# Designing a minibinder against a cyclase/dehydrase

The target is a cyclase/dehydrase, with this sequence: MATIEHSEIIKASPERVFELLRRVEDFADYSDLIRSIDTLGNDRYRWHVRAVGMDWSFDVVVTEIQPPHVLAWESLEGVKNQGRYKLRAVPEGTEVELTLHYDIRNRLMEKAVNKAAKPLVGKVSRQILERVEARLHE

The starting binder has this sequence: GEEDEEDEEEFEKLLKVMIKFAKDQYNKMSPEQRKAFSNLLSSGASKETILLFILTYMFEQPGIDLSGAENKEDVYEVLEEYMKKQ

All structures and mutation effects here come from computational prediction, not from measurement.

## 1. E60I

The first mutation, E60I in the binder's third helix, is predicted to impair binding. Glutamate only grazes target W56, whereas isoleucine rests against it, seemingly a good hydrophobic match. Elsewhere, however, binder A36 loses target G53, and binder E48 loses target A116 and P119. These losses may outweigh the gains, which include salt bridges to target R107. The starting design stays.

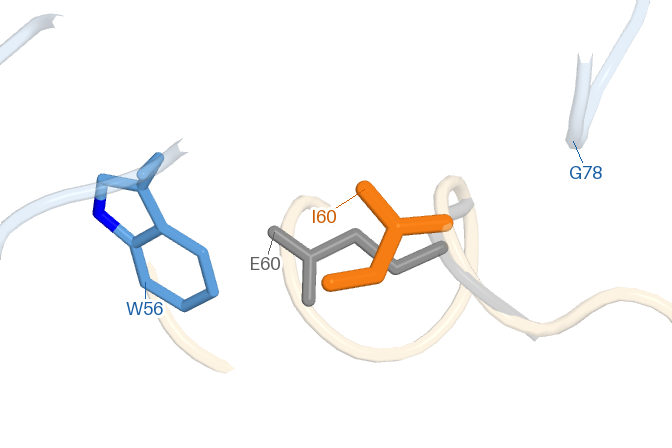
E60I near target W56 and G78, with the old side chain gray, the new one orange and target residues blue. The close-ups each come from a single predicted structure, whose polar contacts are dashed; only those that persist from model to model count as bonds in the text.

## 2. E32K, L51K, K72E, E77N

Together, E32K, L51K, K72E and E77N are predicted to impair binding severely. Lysine at 32, in helix 2, could in principle pair with target D55, but it finds no lasting partner and gives up target M54. In helix 3, L51K trades a hydrophobic contact with target A116 for an unpaired charge. Neither new residue in helix 4 engages the target, and the binder shifts. Lost packing is a plausible cause, though no single mutation can be blamed.

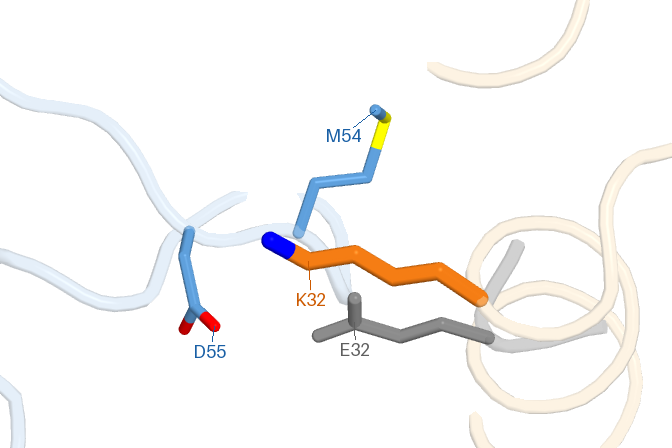
E32K beside target M54 and D55.

## 3. L52M, T56Y, E60F, V75Y

This candidate combines L52M, T56Y and E60F in helix 3 with V75Y in helix 4, and is predicted to impair binding greatly. The three new rings reach target A51, F58 and M109, respectively, but methionine at 52 loses target V52. The binder moves, breaking a salt bridge to target K115 and a backbone hydrogen bond to target N106. The added bulk may be more than the original fit can accommodate.

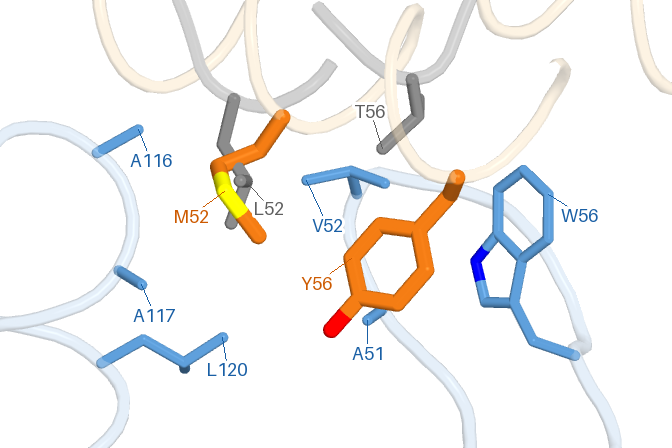
L52M and T56Y with target A51, V52, W56, A116 and A117.

## 4. G68Y, V75K

Pairing G68Y with V75K is predicted to impair binding sharply. The loop glycine lightly touches target N106, while tyrosine makes no stable contact and may restrict the loop's shape. Lysine at 75 lies against target L108, bringing a charged residue to a nonpolar one. Contacts with target G53, A116 and P119 also disappear.

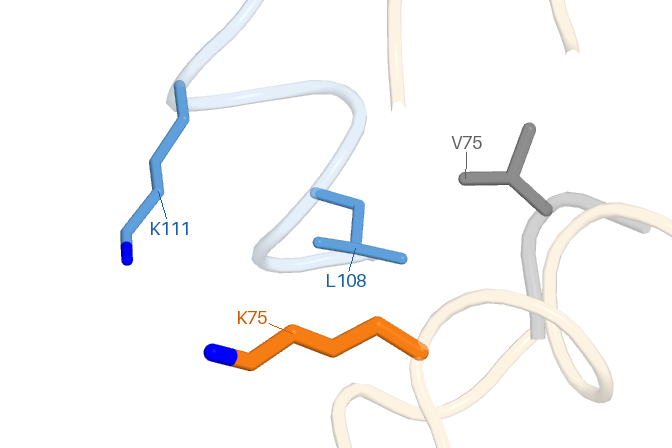
V75K near target L108 and K111.

## 5. F11E, T49F

F11E and T49F are predicted to impair binding heavily. In helix 1, F11 lies along target K115, whose long hydrocarbon stem suits an aromatic ring. In helix 3, T49 just brushes target V52. The candidate has no reliably modelled complex, so we can only suspect that losing the ring at 11, or crowding position 49, does the damage.

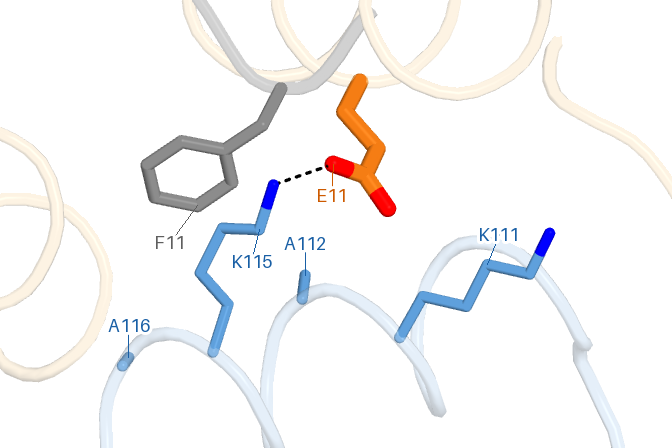
F11E with target K111, A112, K115 and A116.

## 6. E32S, E48V

Replacing two glutamates, through E32S and E48V, is predicted to impair binding severely. Beforehand, E32 contacts target M54, and E48 in helix 3 rests on target A116 and P119. Afterwards, the binder cannot be placed with confidence. Any relief from removing a negative charge near target D55 is apparently not enough to offset the costs of this pair.

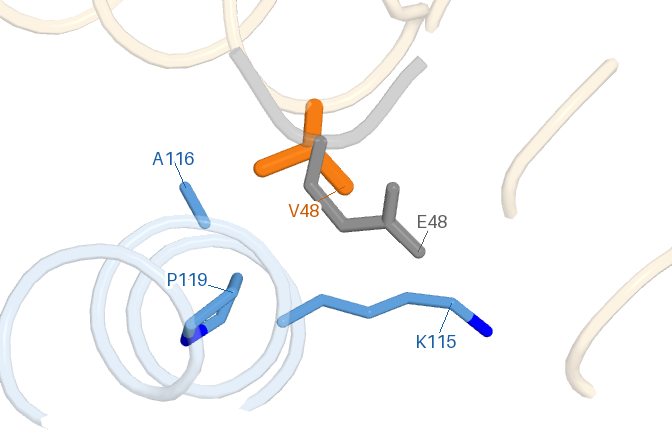
E48V near target K115, A116 and P119.

## 7. E32L, L40V, L52K, F53T

The combination E32L, L40V, L52K and F53T is predicted to impair binding greatly. All four original residues, spread over helices 2 and 3, contact target V52, M54 or both. The mutations shrink two of them and put a charge at 52, which also faces target A116 and A117. No dependable binding arrangement emerges, plausibly because this hydrophobic cluster is disrupted.

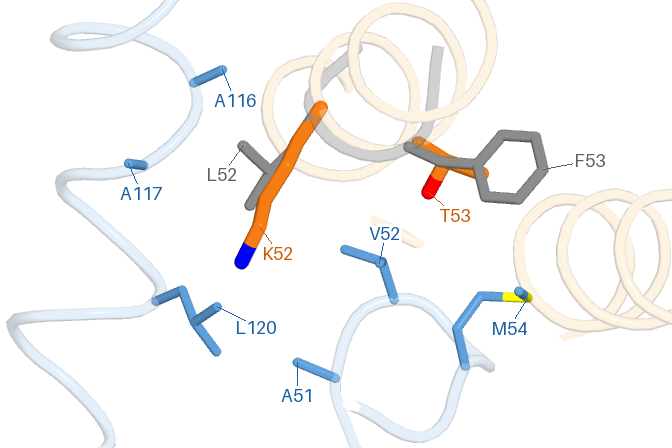
L52K and F53T, laid onto the earlier pose, with target V52, M54, A116 and A117.

## 8. S67H, A69V

Two loop mutations, S67H and A69V, are predicted to impair binding. In the starting design, binder L66, S67 and A69 each form a backbone hydrogen bond with target N106. These bonds all vanish, even that of the unchanged L66. Side chains influence where a backbone can lie, and the larger histidine and branched valine may disturb that alignment.

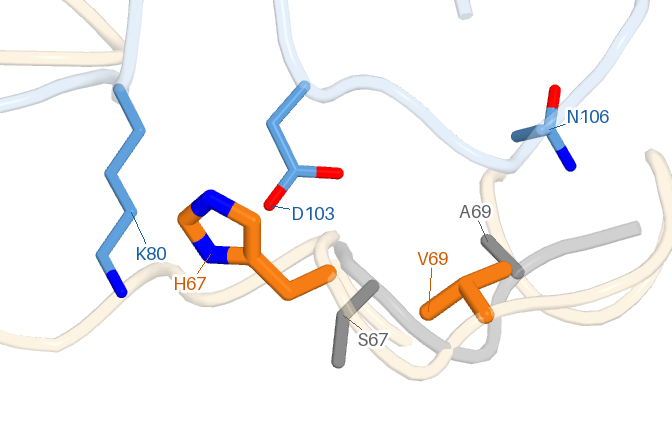
S67H and A69V near target K80, D103 and N106.

## 9. E48M

On its own, E48M is predicted to impair binding drastically. Methionine looks reasonable for a position touching the nonpolar target residues A116 and P119, yet the complex becomes too uncertain to interpret. Taken with the valine in candidate 6, this suggests that glutamate offers more than packing, perhaps attraction to nearby target K115.

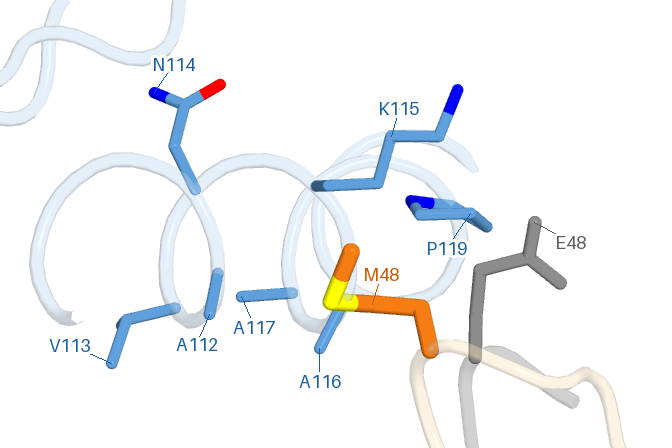
E48M, laid onto the earlier pose, with target K115, A116 and P119 among its neighbours.

## 10. N71W

The loop mutation N71W is predicted to impair binding. Asparagine scarcely reaches target L108, while tryptophan spreads over target I104, N106 and M109. In exchange, binder L66 and A69 lose their backbone hydrogen bonds to target N106, and L66 leaves target M109. The new packing seems not to repay that cost. The starting design remains the best design so far.

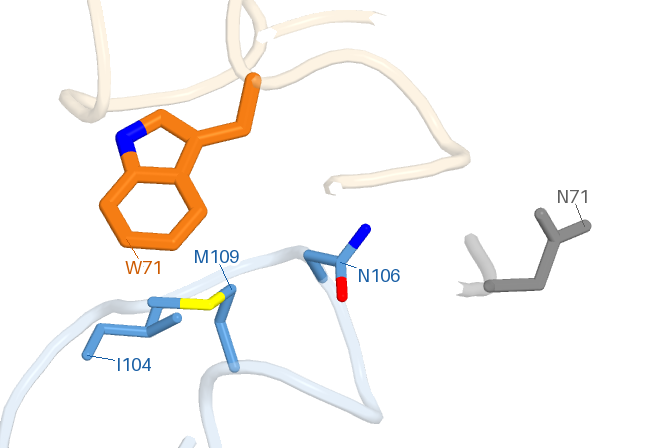
N71W with target I104, N106 and M109.

## 11. E32Q, E70K

E32Q and E70K together are predicted to improve binding. Glutamate at 32 rests on target M54 but sits close to the like charge of target D55. Glutamine, similar in shape and neutral, keeps the packing and forms a hydrogen bond with that aspartate. Loop position 70 only skims target L108 before and after, so E32Q is the likelier contributor, although it is not tested alone. Both mutations are carried forward.

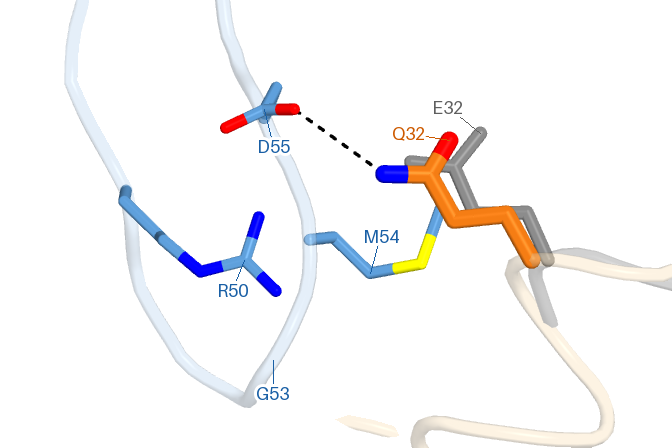
E32Q with target R50, G53, M54 and D55.

## 12. F53L

Relative to the new best design so far, F53L is predicted to impair binding. Leucine still contacts target V52 and M54, as phenylalanine does. Farther away, binder L55 loses target A112, and binder S67 and A69 lose their hydrogen bonds to target N106. The smaller side chain may let helix 3 settle differently, at a cost that added contacts with target V52 and K111 do not cover.

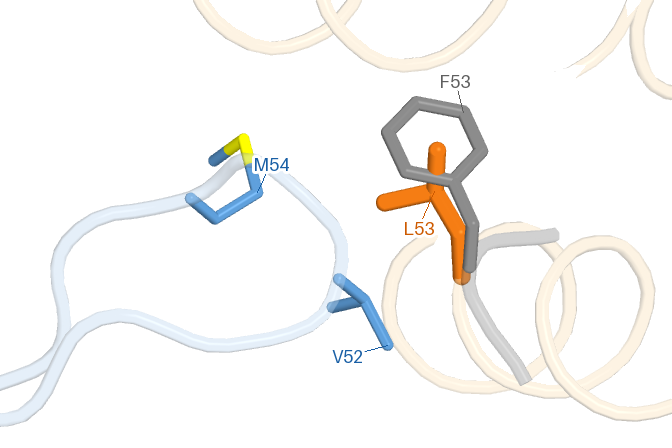
F53L against target V52 and M54.

## 13. Q32F, F53I

A candidate with Q32F and F53I is predicted to impair binding severely. Both original residues contact target M54. Phenylalanine at 32 cannot reproduce glutamine's hydrogen bond to target D55, and isoleucine at 53 removes the ring beside target V52. Either could matter, but there is no trustworthy model of the complex to consult.

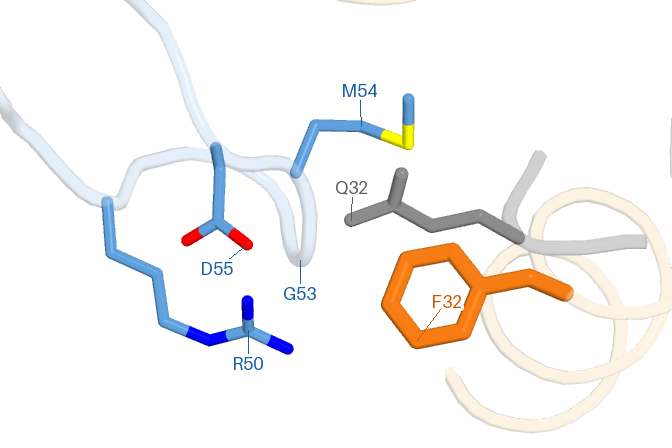
Q32F, laid onto the earlier pose, near target R50, G53, M54 and D55.

## 14. L14F, Q33E, L52A, L66I

Introducing L14F, Q33E, L52A and L66I is predicted to impair binding greatly. Originally, L14 grazes target A112, Q33 meets target M54, L52 lies between target V52, A116 and A117, and L66 engages target N106 and M109. Alanine at 52 probably leaves a gap. Still, several parts of the interface change at once and the binder's placement is uncertain, so the cause remains open.

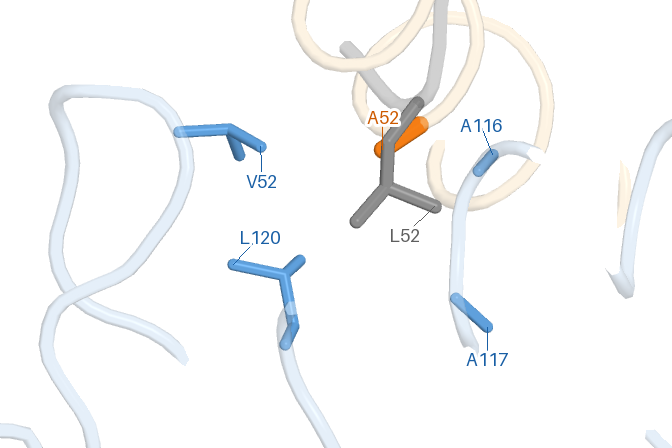
L52A with target V52, A116, A117 and L120.

## 15. M18F

M18F, in helix 1, is predicted to improve binding. Both side chains contact target M109, but phenylalanine offers a broad, rigid face of the kind that pairs well with methionine. New packing also appears between binder L14 and target L108, binder E48 and target K115, and binder L51 and target A112. The ring may seat the binder more snugly along this target helix. The mutation joins the best design so far.

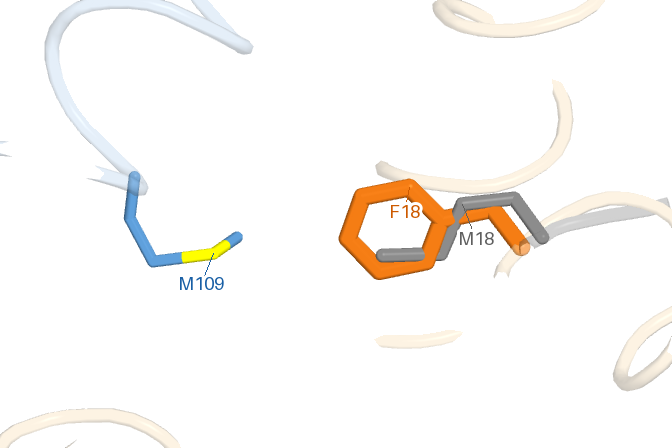
M18F beside target M109.

## 16. F18M, S67Y

Reverting position 18 with F18M while adding S67Y is predicted to impair binding sharply. The restored methionine hardly reaches target M109. Tyrosine finds target V79 and I104, but binder positions 66 and 67 lose their backbone hydrogen bonds to target N106, and binder F59 moves from target V113 to V79. The reversion and the disturbed loop probably both contribute. F18 stays.

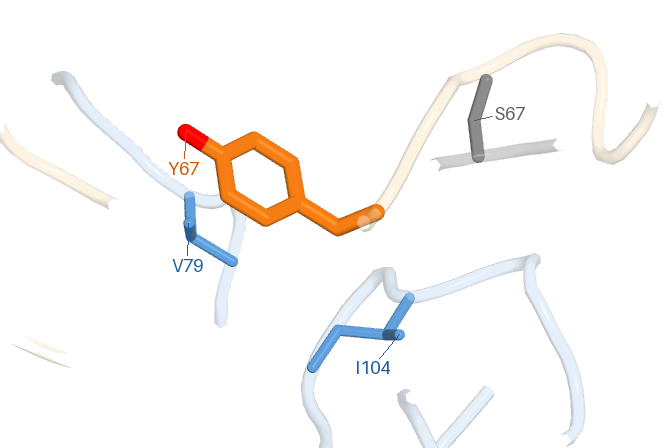
S67Y near target V79 and I104.

## 17. D24K, T49D, L51M, S67D

As a group, D24K, T49D, L51M and S67D are predicted to improve binding. Aspartate at 67 preserves the backbone hydrogen bond to target N106 and adds a salt bridge to target R105. In helix 3, D49 makes fuller contact with target V52, while M51 keeps target A116 but loses A112. Binder F11 now reaches both of those alanines, and position 24 in helix 1 remains without a partner. The salt bridge is an appealing explanation, but its effect is not isolated. All four mutations are kept.

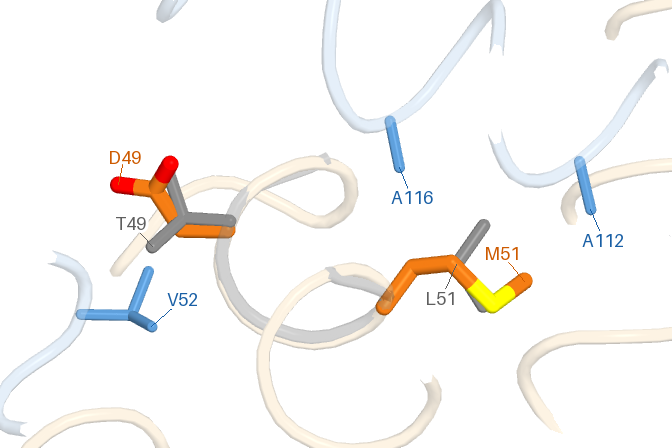
L51M and T49D with target V52, A112 and A116.

## 18. M58I

M58I is predicted to leave binding essentially unchanged. Neither methionine nor isoleucine at this helix 3 position makes a lasting contact with the target, which fits a neutral exchange of hydrophobic residues. The mutation is not carried forward.

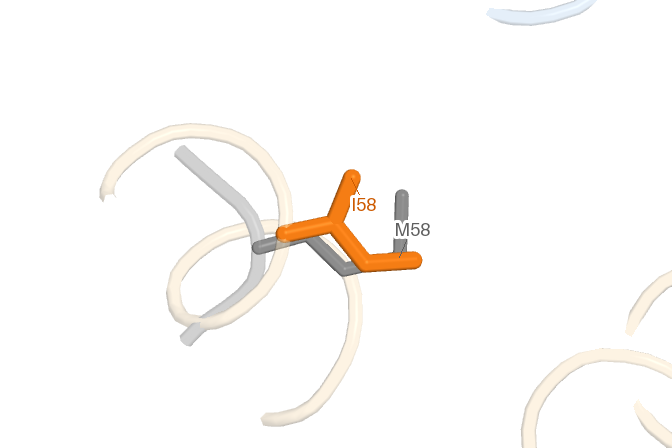
M58I, with no target residue close enough to draw.

## The final design and what the target wants

Candidate 17 is the best design overall and is predicted to bind far better than the starting design. It carries M18F, D24K, E32Q, T49D, L51M, S67D and E70K.

Its sequence is: GEEDEEDEEEFEKLLKVFIKFAKKQYNKMSPQQRKAFSNLLSSGASKEDIMLFILTYMFEQPGIDLDGAKNKEDVYEVLEEYMKKQ

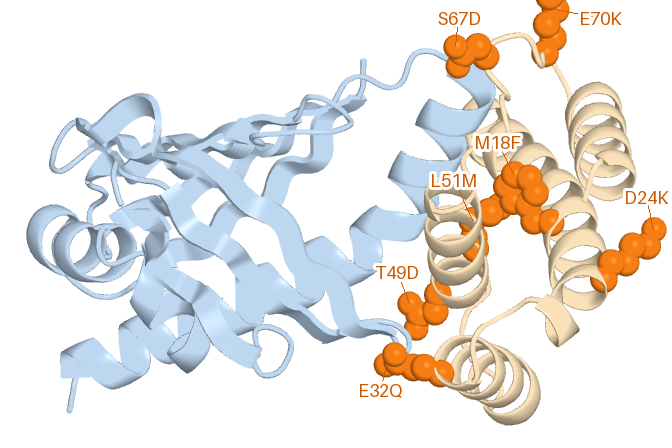
The final complex, with the target pale blue, the binder pale orange and side chains that differ from the start as orange spheres.

The predictions favor a closely fitted hydrophobic centre. Binder F11, L14, F18, M51, L55 and F59 cover the target helix from L108 to A116, while binder L52, F53 and T56 meet target V52, M54 and W56. Single mutations support phenylalanine over methionine at 18 and over leucine at 53.

Around that centre, they favor matched polar groups. Acidic binder residues D7, E8, E10 and E48 pair with target K111 and K115. Neutral Q32 appears to suit target D55, and the small, acidic D67 appears to suit target R105, though both arrive alongside other mutations. The binder loop at 66 to 69 is best left able to form its backbone hydrogen bonds with target N106.

The predictions discourage hydrophobic replacements for binder E48 or E60 and bulky residues in the loop from 67 to 71. On the weaker evidence of combined mutations, they also discourage lysine at 51 or 52 and shrinking L52. Above all, they disfavor gaining one local contact at the expense of the fit across the rest of the interface.